Placing a helical minibinder on a tetratricopeptide repeat protein

The site on this tetratricopeptide repeat protein, from Bacteria candidate phyla, mixes nonpolar and aromatic side chains with acids and bases. A binder has to cover the greasy patches without stranding the charges beside them. The starting design was a 73-residue minibinder that met the site mainly with its second helix. Nothing was assayed; all structures and effects on binding were model predictions.

Target sequence: MGLVFLLLLATLACSQKKSAQDYFNEGAKCFEKGEFDRAIEFYNKGIAQAPGSAVGYNLLGMAYRFKFNQSGKKEWRDKEIESFKKSIELEPDFVPALVNLGATFYYSGDKKKAASYFKHALEVMPNHPEAEQLKKMIVEGSEE

Starting binder: MKKEEREARKKELRKMLKKTKDEKLQEFIFSVLQWIYYAEEYFEDDEEFDERIDKMFDRALERLKKELKKNKK

Each step altered the running best, initially the starting design. Substituted residues belong to the binder, and the partners they touched belong to the target.

Step 1. Tyrosine went in place of both Glu27 and Phe43. Glu27 had paired with Arg77 and lain against Tyr107, near Glu80; Phe43 had rested on Phe24, Asn25, Ala28 and Leu59. The design was predicted to bind far worse and was dropped. Tyr27 hydrogen-bonded to Arg65 and Glu80 but gave up the salt bridge, while Tyr43 kept only Ala28. Either loss could have been responsible.

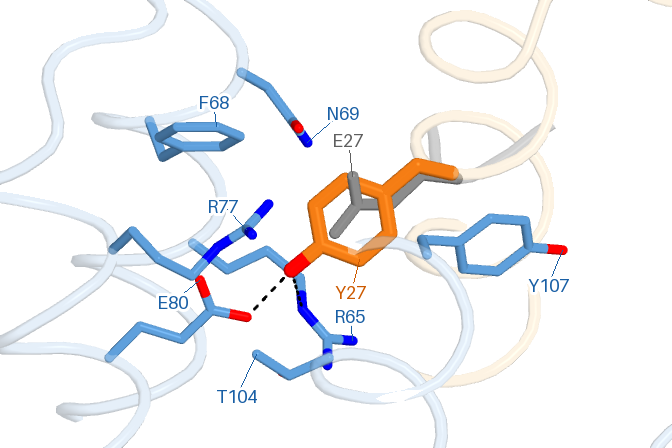
Tyrosine in place of Glu27 near target Arg65, Arg77, Glu80 and Tyr107, with the old side chain gray, the new one orange and the target blue. The close-ups each come from a single predicted structure, whose polar contacts are dashed; the text counts only contacts that most of the models share.

Step 2. Leucine was put in place of Tyr37, which had touched Met125 and Pro129. This was predicted to be harmless but no gain, so tyrosine stayed. Leu37 met Pro129 and Glu130, suggesting that the ring was dispensable.

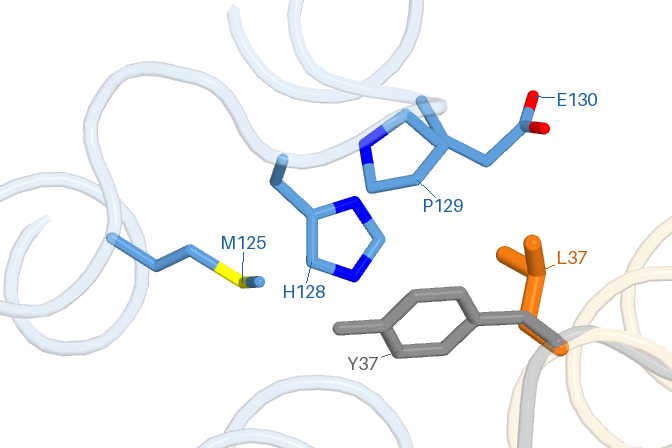
Leucine in place of Tyr37, with target Met125, Pro129 and Glu130.

Step 3. Arginine in place of Glu27, the partner of Arg77, came with lysine in place of Tyr38, which had covered Leu59 and Pro96. The pair was predicted to be very harmful and was discarded. The model could not place this binder reliably. Repulsion from Arg77 and a charge on a nonpolar patch were both plausible causes.

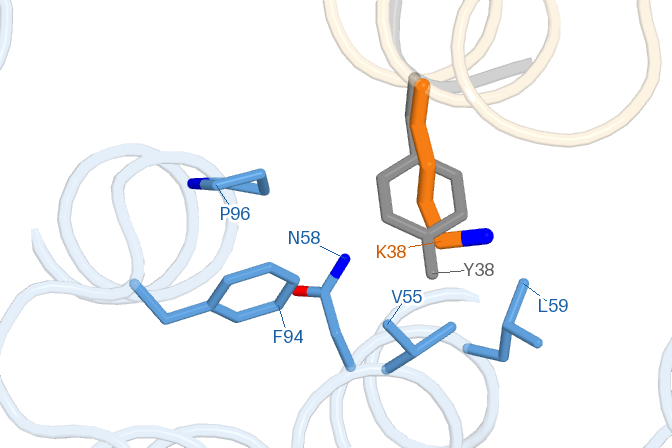
Lysine in place of Tyr38, with target Val55, Leu59, Phe94 and Pro96.

Step 4. Tryptophan went in place of Glu27, beside Arg77 and Tyr107, and aspartate in place of Leu33, which had grazed Glu130. Predicted binding was much worse, and neither was kept. Trp27 spread over Arg65, Asn69, Ala103, Thr104 and Tyr107, yet the salt bridge was gone, and Asp33 put an acid next to Glu130. The added packing apparently could not offset the poorer charge matching.

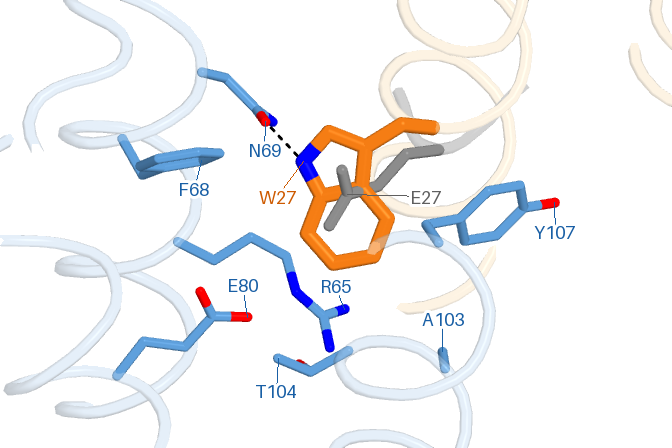
Tryptophan in place of Glu27, with target Arg65, Asn69, Ala103 and Tyr107.

Step 5. Tryptophan was tried in place of Arg14, a first-helix residue salt-bridged to Glu130. This single substitution was predicted to be severely harmful, so arginine remained. No trustworthy binding arrangement emerged. The charge pair may have anchored this helix, though the ring's bulk could also have interfered.

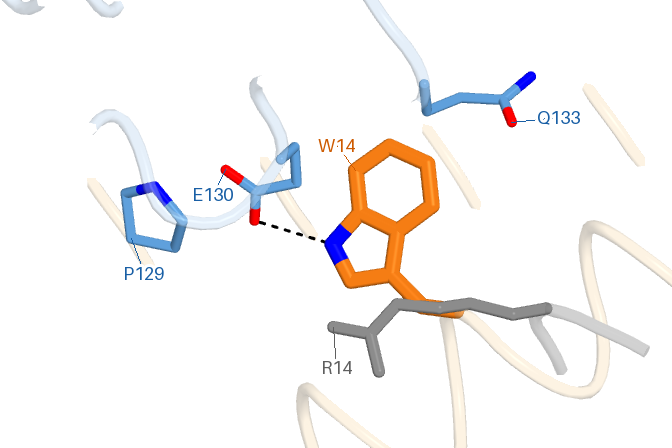
Tryptophan in place of Arg14, with target Pro129, Glu130 and Gln133.

Step 6. Aspartate in place of Glu23, which had brushed Tyr107, accompanied lysine in place of Phe43, the loop residue on Phe24, Ala28 and Leu59. The result was predicted to bind far worse and was set aside. Asp23 stayed marginal, Lys43 only skimmed Asn25, and binder Trp35 lost Ala28 and Leu59. Uncovering that nonpolar patch seemed the likelier cause, although the substitutions were not separated.

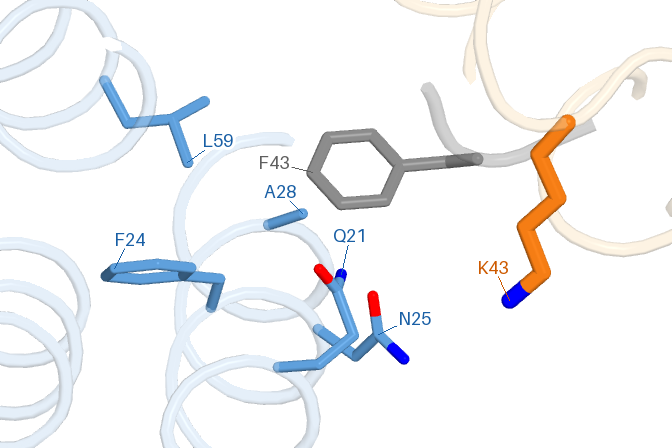
Lysine in place of Phe43, with target Phe24, Asn25, Ala28 and Leu59.

Step 7. Leucine went in place of Gln34, which had lain on Val99, and aspartate in place of Tyr37, the neighbor of Met125 and Pro129. Together they were predicted to be helpful, and this became the running best. Leu34 gave Val99 a nonpolar partner, while binder Phe30 exchanged Val99 for Glu130. Asp37 touched Pro129 and Glu130 despite sharing the latter's charge. Better burial of Val99 was a reasonable explanation, but neither substitution could be credited alone.

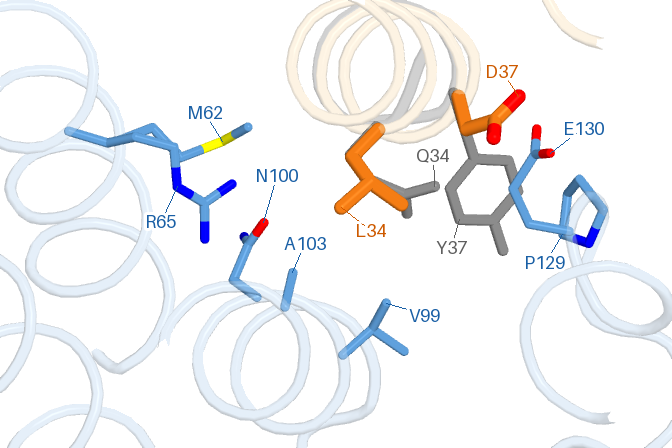
Leucine in place of Gln34 and aspartate in place of Tyr37, with target Val99, Pro129 and Glu130.

Step 8. Leucine in place of Phe43, on the Ala28 and Leu59 patch, was combined with lysine in place of Arg59, which had touched Lys33 and hydrogen-bonded to the Glu32 backbone. The combination was predicted to be harmless, without displacing the running best. Lys59 bonded to the backbone of Glu32 and Lys33. Leu43 made only faint contacts, so the phenylalanine's full packing appeared not to be essential.

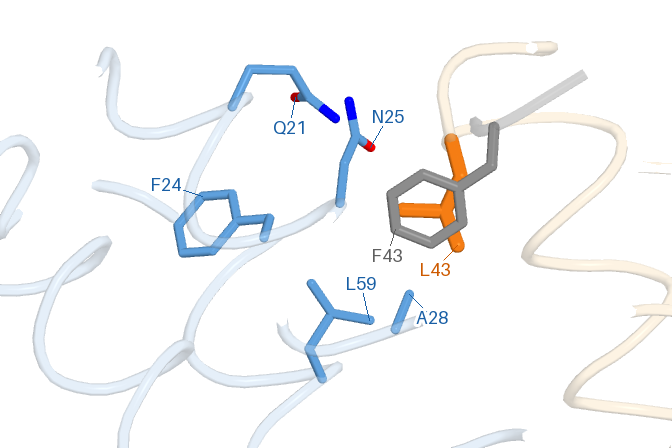
Leucine in place of Phe43, with target Gln21, Asn25 and Ala28.

Step 9. Alanine was put in place of Leu17, which had leaned on Gln133. Predicted binding hardly moved, and leucine was retained. Ala17 had no steady partner, implying that the original contact contributed little.

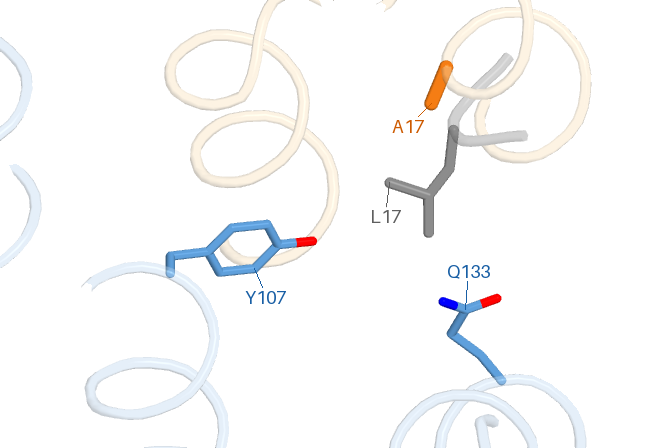
Alanine in place of Leu17, with target Tyr107 and Gln133.

Step 10. Glutamate went in place of Arg59, beside Lys33 and the Glu32 backbone. The charge reversal was predicted to be harmless, though it was not adopted. Glu59 made no lasting contact, while binder Arg52 gained Lys33 and binder Ile53 gained Glu32, perhaps compensating.

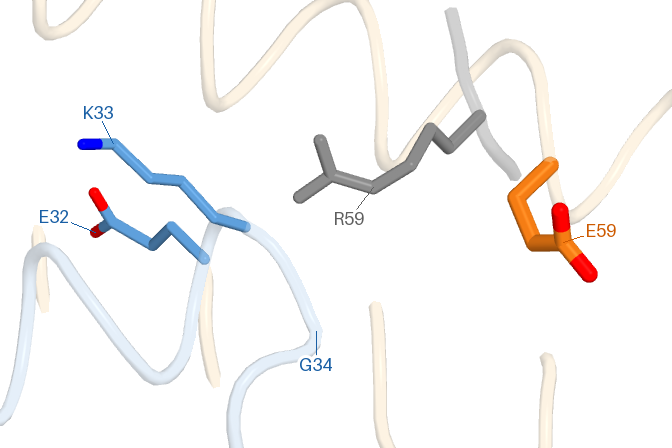
Glutamate in place of Arg59, with target Glu32 and Lys33.

Step 11. Phenylalanine was tried in place of Leu17, against Gln133. The design was predicted to bind about as well, leaving the running best unchanged. The ring found only the same partner. Together with the alanine result, this suggested that size mattered little here.

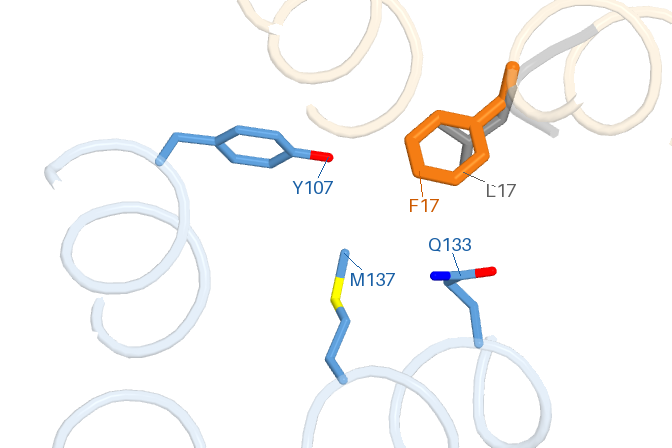
Phenylalanine in place of Leu17, with target Tyr107, Gln133 and Met137.

Step 12. Serine went in place of Phe30 and threonine in place of Ser31. Phe30 had sat among Ala103, Tyr107, Glu130, Gln133, Leu134 and Met137; Ser31 had touched Phe66 and hydrogen-bonded to Arg65. The pair was predicted to be harmful and was rejected. Thr31 preserved both interactions, but Ser30 reached only Tyr107, making the vacated pocket the more probable cause.

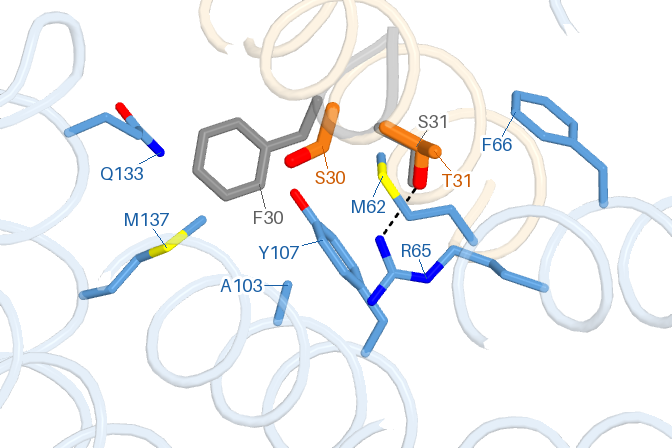
Serine in place of Phe30 and threonine in place of Ser31, with target Arg65, Phe66, Ala103, Tyr107 and Met137.

Step 13. Tyrosine was put in place of Trp35, which had packed against Ala28, Phe31, Glu32, Leu59 and Met62 and hydrogen-bonded to Glu32. The design was predicted to bind better and became the running best. Tyr35 kept Phe31, Met62 and the bond to Glu32, and binder Tyr38 now reached Met62. The smaller ring may have let its neighbor settle closer while still supplying a donor to the acid.

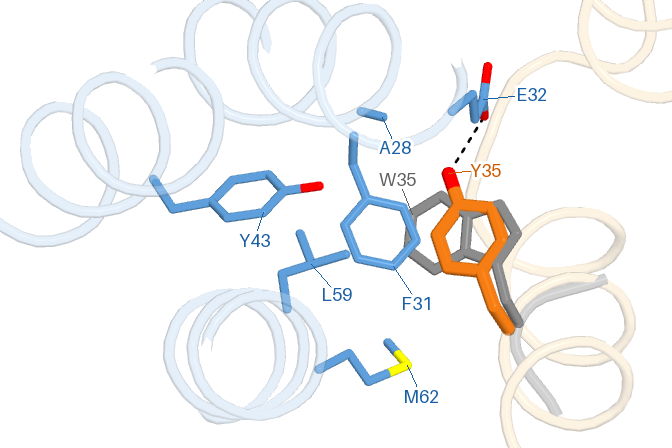
Tyrosine in place of Trp35, with target Phe31, Glu32, Leu59 and Met62.

Step 14. Tyrosine in place of Phe28, on Phe66, came with asparagine in place of Arg52, which had touched Lys29 and formed a salt bridge with Glu32. They were predicted to be harmless but were not carried forward. Tyr28 stayed on Phe66 and Asn52 hydrogen-bonded to Glu32, so a neutral donor seemed sufficient there.

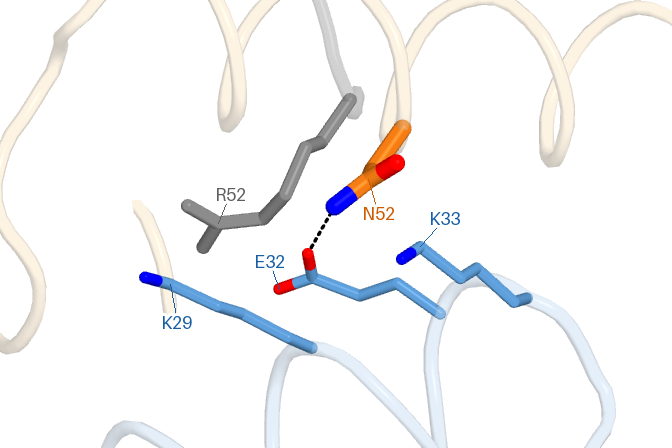
Asparagine in place of Arg52, with target Lys29, Glu32 and Lys33.

Step 15. Histidine went in place of Phe28, the partner of Phe66. The predicted effect was negligible, and phenylalanine stayed. His28 held the same contact, consistent with a position that accepted various rings.

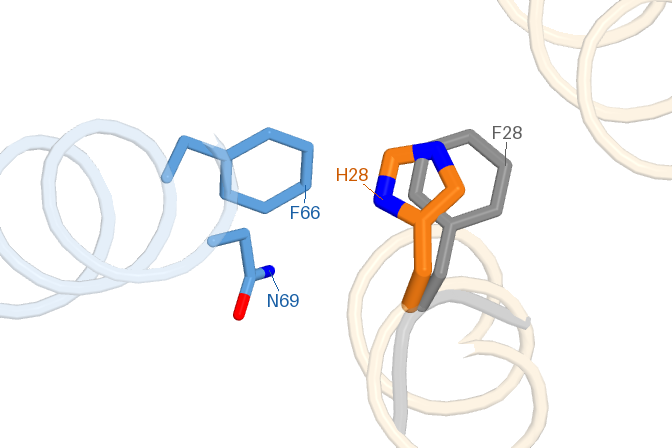
Histidine in place of Phe28, with target Phe66 and Asn69.

Step 16. Tyrosine was tried in place of Met56, which had rested on Glu32. It was predicted to be harmless, and the running best stood. Tyr56 added Phe31, but binder Val32 lost Phe66, possibly canceling any benefit.

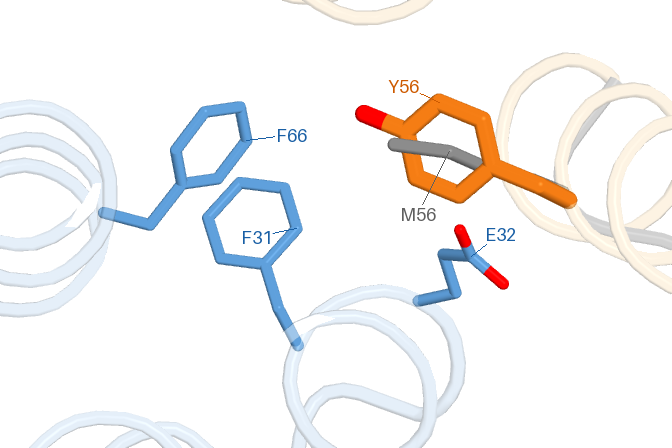
Tyrosine in place of Met56, with target Phe31, Glu32 and Phe66.

Step 17. Aspartate in place of Glu27, paired with Arg77, accompanied valine in place of Tyr38, which had covered Leu59, Met62 and Pro96. Predicted binding was about the same, so neither was adopted. Asp27 kept the salt bridge and no longer crowded Glu80, while Val38 retained only Pro96. Preserving an acid and a nonpolar group may explain the contrast with step 3.

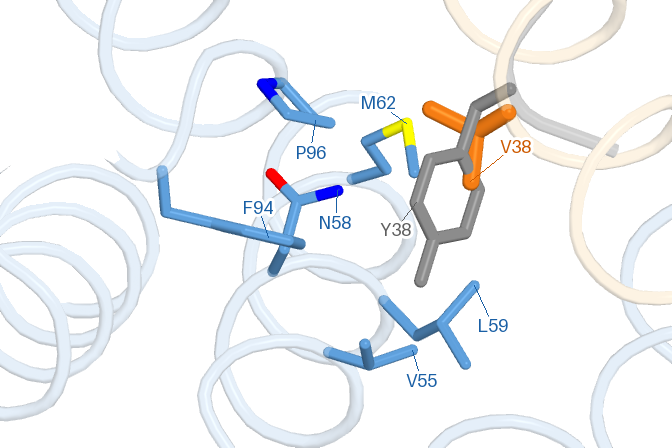
Valine in place of Tyr38, with target Leu59, Met62 and Pro96.

The best design overall came from step 13 and carried Leu34, Tyr35 and Asp37. It was predicted to bind far better than the start, with a confidently modelled interface.

Final binder: MKKEEREARKKELRKMLKKTKDEKLQEFIFSVLLYIDYAEEYFEDDEEFDERIDKMFDRALERLKKELKKNKK

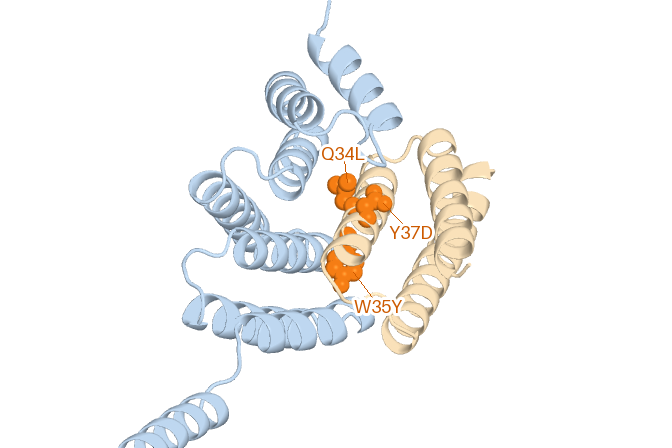
The whole final complex, with the target pale blue, the binder pale orange and the side chains that differ from the start as orange spheres.

For this target, the predictions favor a nonpolar core along the binder's second helix: Phe30 beside target Ala103, Tyr107 and Leu134; Leu34 on target Val99; and tyrosine over tryptophan at 35, donating a hydrogen bond to target Glu32. Around that core, they favor arginine at binder position 14 for target Glu130, an acid at 27 for target Arg77, and nonpolar side chains at 38 and 43, where smaller ones were tolerated. Binder positions 17, 28, 37, 52, 56 and 59 allowed some variety.

The predictions argue most directly against tryptophan at 14. They also disfavor losing the acid at 27, shrinking Phe30 to serine, aspartate at 33, lysine at 38, and lysine or tyrosine at 43, although each of those warnings rests on paired substitutions.